# Shaping a minibinder for a pentapeptide repeat protein

The target is a pentapeptide repeat-containing protein from Desulfovibrionaceae.

Target sequence: MIWEAGDVCEGAVYDQLVCDEDIEEVSFTLCVFRNCSFQSCRFVDCVFDDCEFIQCNLSLVEFLRPILSDVRFVDSKMVGLDWSRILGFVAATVEGCIMRDNVFMNMNLTKKQFTSCDLSGSTFSNTKLNHTVFDDCDLSQCQFHQTDLRFANFATSRNYFIKAESNRLGKTVFSLPEATSLLANLDIVLE

Starting minibinder: GLSEEEQEELVAKIRDIIENGKEITDEELFKIGDLFNEIPEMTDEQLDLLHALRKHYIKQRKQ

Predicted starting complex, target first:
Amino acid sequence: MIWEAGDVCEGAVYDQLVCDEDIEEVSFTLCVFRNCSFQSCRFVDCVFDDCEFIQCNLSLVEFLRPILSDVRFVDSKMVGLDWSRILGFVAATVEGCIMRDNVFMNMNLTKKQFTSCDLSGSTFSNTKLNHTVFDDCDLSQCQFHQTDLRFANFATSRNYFIKAESNRLGKTVFSLPEATSLLANLDIVLE
Amino acid sequence: GLSEEEQEELVAKIRDIIENGKEITDEELFKIGDLFNEIPEMTDEQLDLLHALRKHYIKQRKQ
């Protein structure tokens, strides 16, 4: 057991850890997690402050009442995560990550940037994406329901399908050919 | 969605907590986060303020 409830971990570097236990009531400050696997772990009442996750497997992790501040996720596998109740995610860095089948429900992601991420199969529902930038992202099979996309930028992203009638648009930047998805409700045939 | 008046009240509350060193419970912190999700167009100032509140809470928790 690496951590105990109430632990405050500062400046630690964790390399190649494989953790399959729940981690409860631990505060991490200035910690770096490299090549670690937390697959299907639960973080309960944990704080991550100024932390980096590099080449980690965080797939199917459950966060219960987490606090994130100045966290970076880099080149990490984060499949099947639900971000809907995670404080501080909007400010977190996500770069080069596999974020398939993630859930973003009832969130305000204004000005959030996703960089070089695979977001395939993810759902954005009742979520504010104003000025959000999807830079070099794969958005295949993503669902956008009741989102606010004013000033959102998809110019360098691909494979998305966004219905105009269920989402709020305004100066939204699209790529081609994906912009043709806006015509989906017109009962027309595009060659 | 929060009205401009409600947003101003929320901002004032957060500033009071930070500037006067007030303690904040876990429940209050998450409730404030939920209210921020209701802001139609979040400004840089509001984002910075929420970030500052999280740092305040983290500092409180270490004591």

Every structure and binding outcome here is computed rather than measured.

## Helix 3, helix 2 and the loop between them

The first candidate changes the binder's aspartate 44 to glutamine and isoleucine 58 to tryptophan, both in helix 3. In the starting design, our initial template, Asp44 forms a salt bridge with target Lys111, and Ile58 rests against target Val47, Asp49 and Ile67. The prediction reads as strongly affinity-reducing, with no reliable pose. Lost charge pairing or an oversized ring could be responsible.

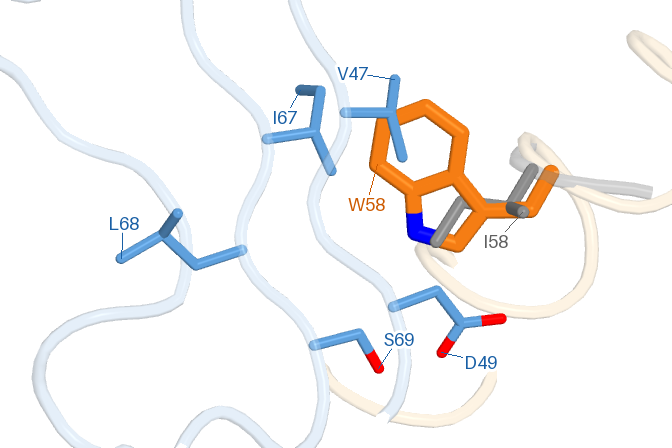
Isoleucine 58 to tryptophan, overlaid on the template's pose near target Val47, Asp49 and Ile67, with the old side chain gray, the new orange and the target blue. Each close-up shows one of several predicted models, with close polar atoms joined by dashes; only those that persist from model to model count as bonds in the text.

Next come aspartate 44 to tyrosine and arginine 61 to tyrosine. Asp44 pairs with target Lys111, while Arg61, late in helix 3, touches target Val47 and hydrogen-bonds to the backbone of target Asp45. The pair seems to diminish predicted affinity. Placement is uncertain, but tyrosines may poorly replace charged side chains facing oppositely charged residues.

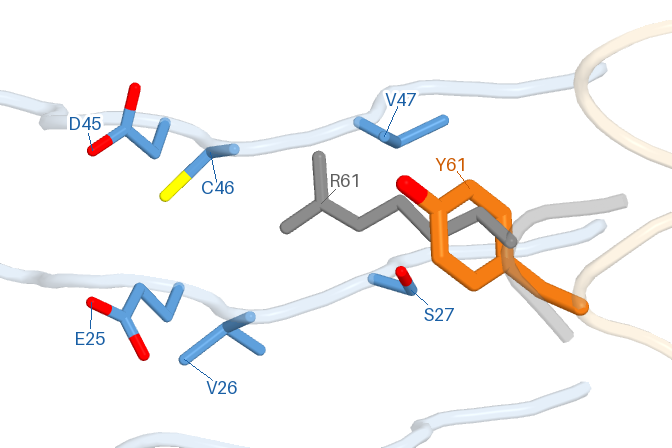
Arginine 61 to tyrosine beside target Asp45 and Val47.

Phenylalanine 30 to aspartate accompanies glutamate 41 to tryptophan. Phe30, in helix 2, lies against target Arg65, Ile67 and Leu87; Glu41, in the following loop, salt-bridges target Arg150. Versus the template, this variant is predicted to bind more weakly. No dependable pose emerges, perhaps because hydrophobic packing and a charge pair are removed together.

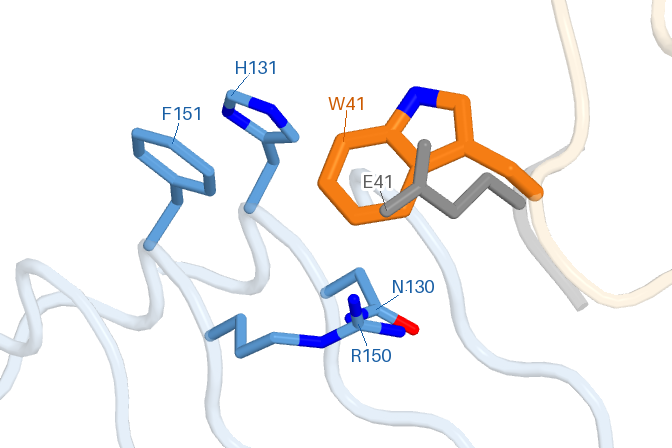
Glutamate 41 to tryptophan near target Asn130 and Arg150.

Phenylalanine 30 to tryptophan and isoleucine 58 to leucine alter two side chains that both touch target Ile67. The predicted interface is far worse than the template's, and its geometry is unresolved. Both substitutions remain hydrophobic, suggesting that shape matters at one or both positions.

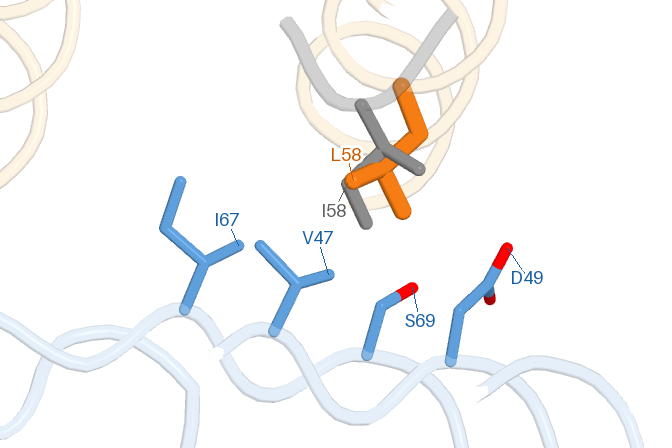
Isoleucine 58 to leucine near target Val47, Asp49 and Ile67.

In the loop, isoleucine 39 to leucine joins methionine 42 to arginine. Ile39's backbone hydrogen-bonds to target Asn108, and Met42 leans on target Asn108 and Thr110. On evaluation, this binder is expected to bind much more weakly. It cannot be placed confidently, though arginine may be unwelcome near target Lys111.

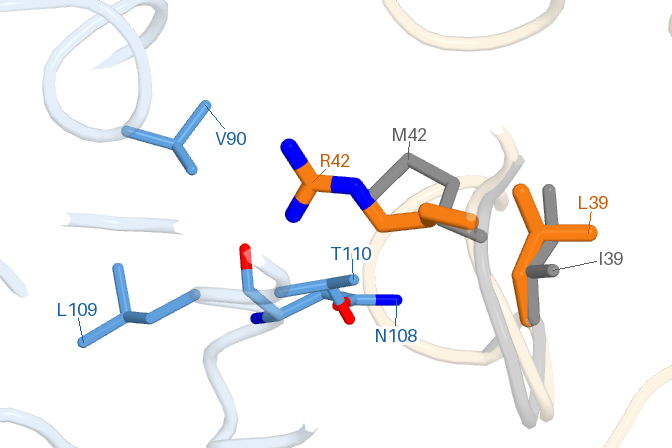
Methionine 42 to arginine and isoleucine 39 to leucine, overlaid on the template's pose near target Asn108 and Thr110.

Another candidate combines isoleucine 39 to valine with histidine 51 to glutamate. Ile39 holds target Asn108 through its backbone; His51, in helix 3, touches and hydrogen-bonds to target Asp70. The predicted binding outcome is a large gain, and this becomes the template.

Val39 keeps the backbone bond. Glu51 hydrogen-bonds to target Ser69 and the backbone of target Asp70, which may outweigh sitting near that residue's negative charge. Elsewhere, binder Asn37 gains a bond to target Asn106's backbone, binder Glu41 reaches target Asn130, and binder Leu47 meets target Val90. Packing of binder Asn37 on target Asn108, and of binder Ile58 on target Ile67, is lost. Neither substitution can be credited alone.

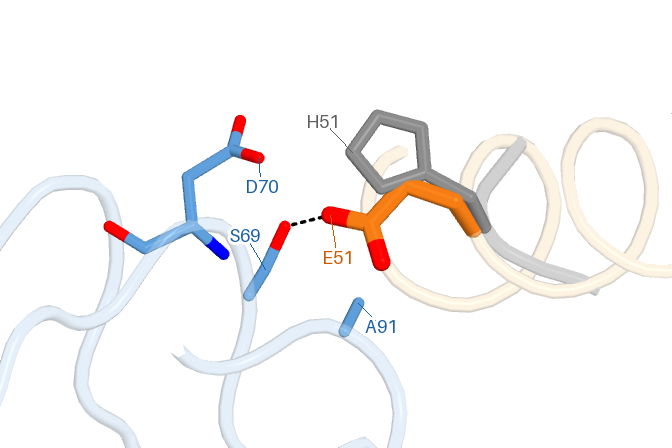
Histidine 51 to glutamate beside target Ser69 and Asp70.

## Around the target's Arg150 and Ile67

Glutamate 41 to arginine comes with isoleucine 58 to lysine. Glu41 now touches target Asn130 and Phe151 while pairing with target Arg150; Ile58 contacts target Val47 and Asp49. The computed verdict is sharply affinity-reducing, without a trustworthy pose. Arg41 would plausibly repel target Arg150, and lysine may pack less snugly than isoleucine.

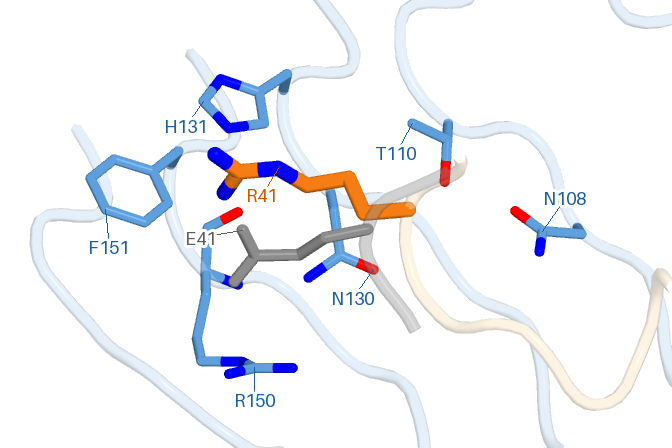
Glutamate 41 to arginine, overlaid on the template's pose near target Arg150 and Phe151.

Helix 2 receives glutamate 27 to glutamine and phenylalanine 30 to glutamate. Glu27 has no steady target partner, whereas Phe30 covers target Arg65, Ile67 and Leu87. Modelled affinity seems to fall. Gln27 stays unengaged, and Glu30 salt-bridges target Arg85. Binder Ile58 regains target Ile67, but binder Arg54 loses target Leu68 and Leu87, and binder Arg61 loses target Ser27. The new charge pair probably cannot replace the ring's packing.

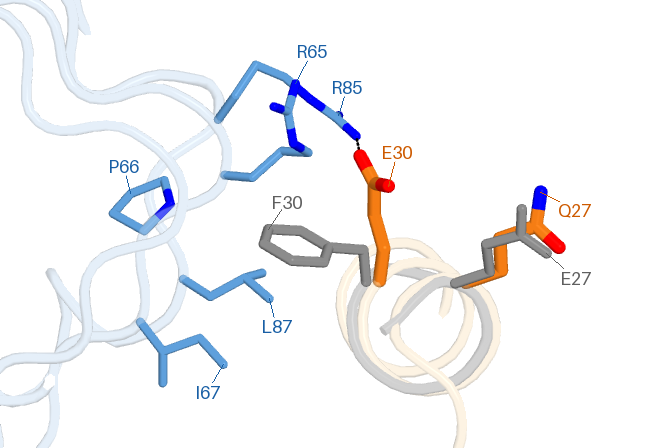
Phenylalanine 30 to glutamate and glutamate 27 to glutamine, with target Ile67, Arg85 and Leu87.

Glutamate 41 to proline and isoleucine 58 to arginine revisit the partners of target Arg150 and Val47, respectively. So, against the template, the variant is predicted to bind far more weakly. Its pose is unclear; proline removes a charge and may distort the loop, while arginine may fit poorly against target Val47.

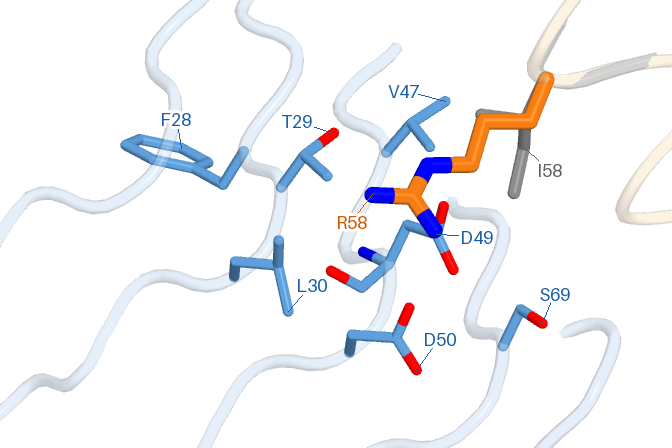
Isoleucine 58 to arginine, overlaid on the template's pose near target Val47 and Asp49.

Next are glutamate 41 to lysine and leucine 47 to alanine. Glu41 pairs with target Arg150, and Leu47, in helix 3, nestles against target Val90 and Lys111. The modelled interface is likely much poorer than the template's. No firm pose results, but charge reversal and reduced packing are both plausible causes.

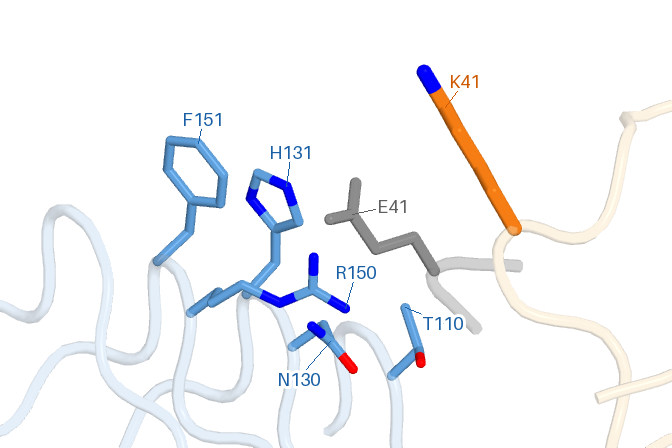
Glutamate 41 to lysine near target Asn130 and Arg150.

## Around the target's Leu87 and Val47

Glycine 33 to isoleucine accompanies arginine 61 to alanine. Gly33, in helix 2, just grazes target Leu87; Arg61 touches target Val47 and hydrogen-bonds to the target's Ser27 and Asp45 backbone. Once evaluated, this binder is predicted to hold far more weakly, with no settled placement. Alanine cannot make those bonds, and isoleucine may crowd the interface.

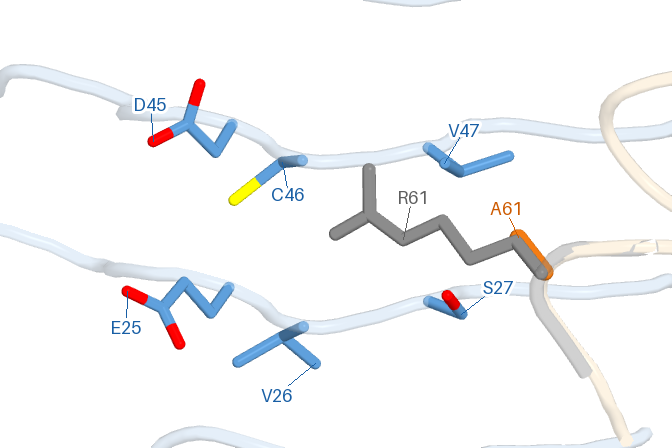
Arginine 61 to alanine beside target Ser27, Asp45 and Val47.

Leucine 47 to proline and isoleucine 58 to histidine change the residues resting on target Val90 and Val47, respectively. Relative to the template, the computed outcome is a heavy loss. Contacts cannot be assigned, but proline probably disrupts helix 3, and histidine is flatter and more polar than isoleucine.

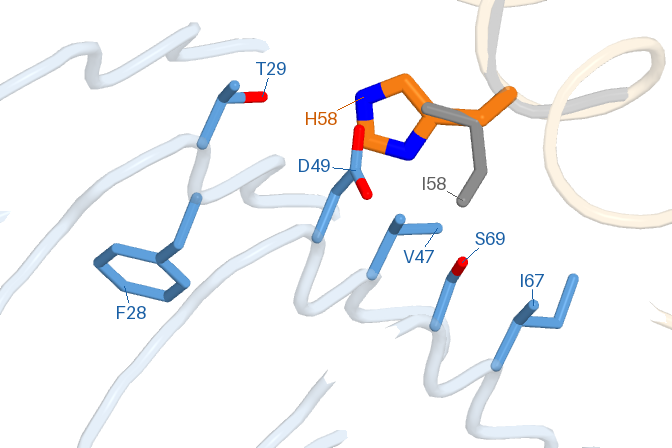
Isoleucine 58 to histidine, overlaid on the template's pose near target Val47 and Asp49.

Leucine 29 to glutamate joins arginine 61 to lysine. Leu29, in helix 2, contacts target Ile67 and Leu87; Arg61 bonds to target Ser27 and Asp45. The prediction marks these as strongly affinity-reducing and leaves the pose uncertain. Burying glutamate is probably costly, and lysine lacks arginine's broad hydrogen-bonding tip.

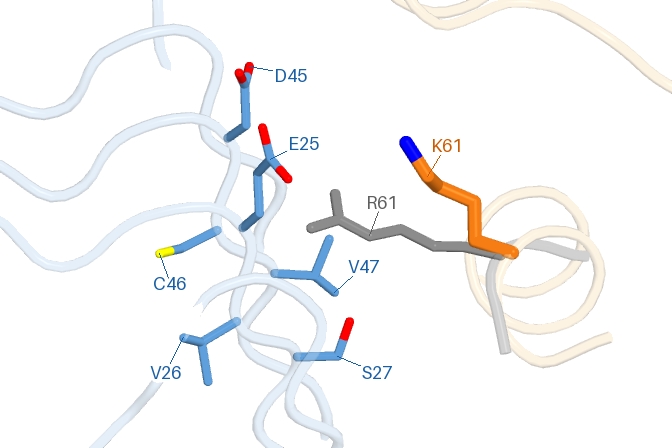
Arginine 61 to lysine, overlaid on the template's pose near target Ser27 and Asp45.

Phenylalanine 30 to aspartate returns alongside proline 40 to tryptophan. Phe30 covers target Arg65, Ile67 and Leu87, while loop residue Pro40 brushes target Lys128 and Arg150. Together they seem to diminish predicted affinity greatly. No convincing pose appears; lost aromatic packing or a looser loop might explain this.

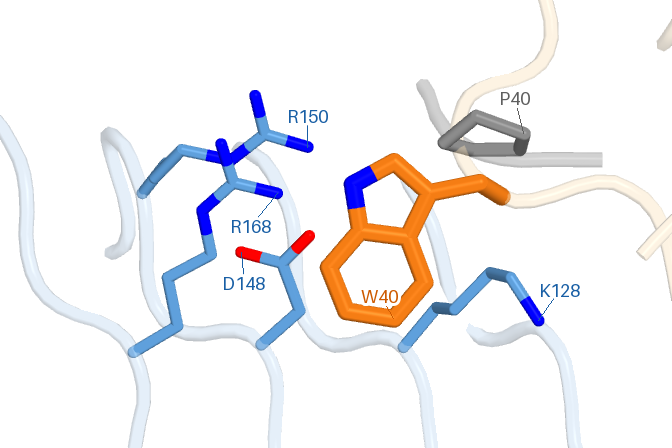
Proline 40 to tryptophan near target Lys128 and Arg150.

## The amino terminus, loop and helix 3

Glycine 1 to aspartate, at the binder's tip, comes with leucine 50 to phenylalanine in helix 3. Neither original residue steadily contacts the target. So, versus the template, this variant is predicted to bind tighter, and both substitutions carry forward. Asp1 salt-bridges target Lys128 and Phe50 lightly touches target Leu87, while binder Glu41 leaves target Asn130. The added charge pair may help, although its effect is not isolated.

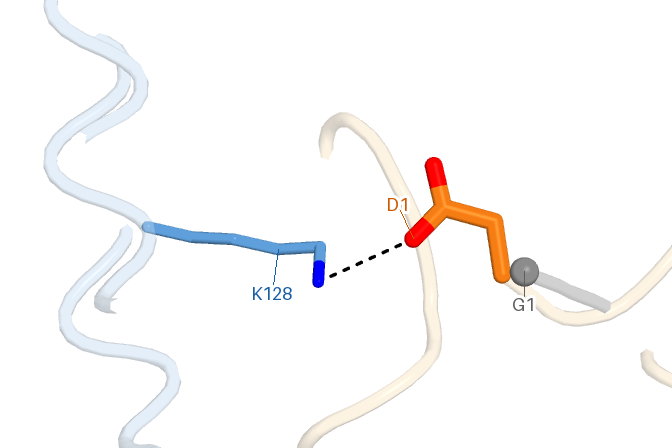
Glycine 1 to aspartate beside target Lys128.

Methionine 42 to glutamine is paired with arginine 61 to tryptophan. Met42 lies against target Asn108 and Thr110; Arg61 engages target Ser27, Asp45 and Val47. The predicted interface falls far below the new template's. Its arrangement is doubtful, but tryptophan probably cannot reproduce arginine's bonds, and glutamine may pack less well than methionine.

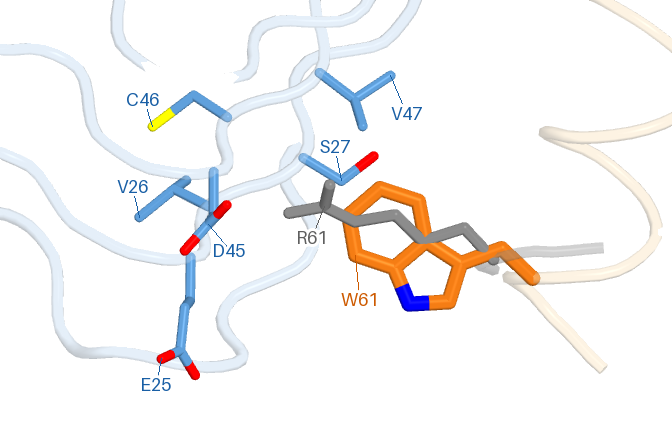
Arginine 61 to tryptophan near target Ser27, Asp45 and Val47.

Valine 39 to alanine accompanies isoleucine 58 to leucine. Val39's backbone bonds to target Asn108, and Ile58 here touches target Val47, Asp49 and Ile67. Evaluated against the template, this binder is expected to bind much more weakly.

Ala39 keeps the backbone bond, but Leu58 misses target Ile67. The binder's Asn37 loses its bond to target Asn106, and its Glu41 and Met42 lose packing on target Arg150 and Asn108, respectively. New packing by binder Phe36 and Glu41 apparently does not compensate. Altered branching at position 58, a shifted loop, or both may be responsible.

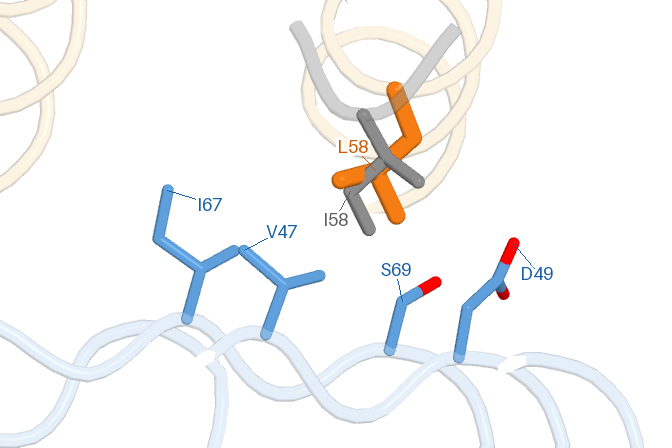
Isoleucine 58 to leucine beside target Val47, Asp49 and Ile67.

## What this target wants from a binder

The best design carries Asp1, Val39, Phe50 and Glu51, and is predicted to bind far better than the start, with a confidently modelled interface.

Final sequence: DLSEEEQEELVAKIRDIIENGKEITDEELFKIGDLFNEVPEMTDEQLDLFEALRKHYIKQRKQ

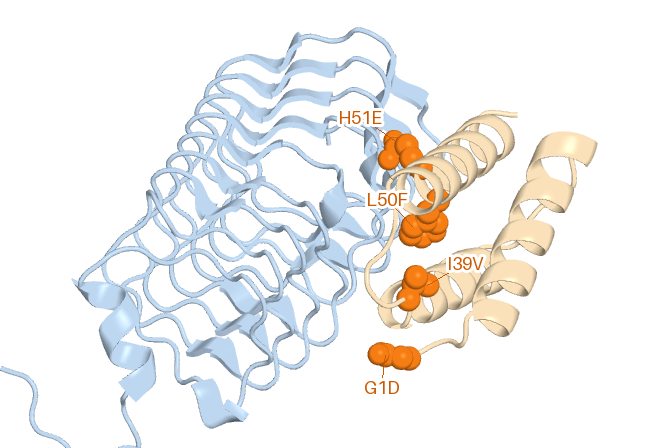
The final complex, with the target pale blue, the binder pale orange and substituted side chains as orange spheres.

The predictions favor hydrophobic side chains at the binder's packing positions: Leu29 and Phe30 over target Ile67 and Leu87, Met42 on target Thr110, Leu47 on target Val90, and Ile58 against target Val47 and Ile67.

Around them, they favor complementary polar groups. The binder's acidic Asp1, Glu41 and Asp44 meet target Lys128, Arg150 and Lys111, respectively, while its Lys55 faces target Asp49, Asp50 and Asp70. Binder Asn37, Glu51, Arg54 and Arg61 supply hydrogen bonds, as does the backbone at positions 36 and 39.

They disfavor charging the hydrophobic positions, removing the acids at 41 and 44, replacing Arg61 or putting proline in helix 3. Even leucine at 58 appears only in candidates predicted to be much weaker. Because every substitution comes with a partner, these preferences for individual positions remain inferences.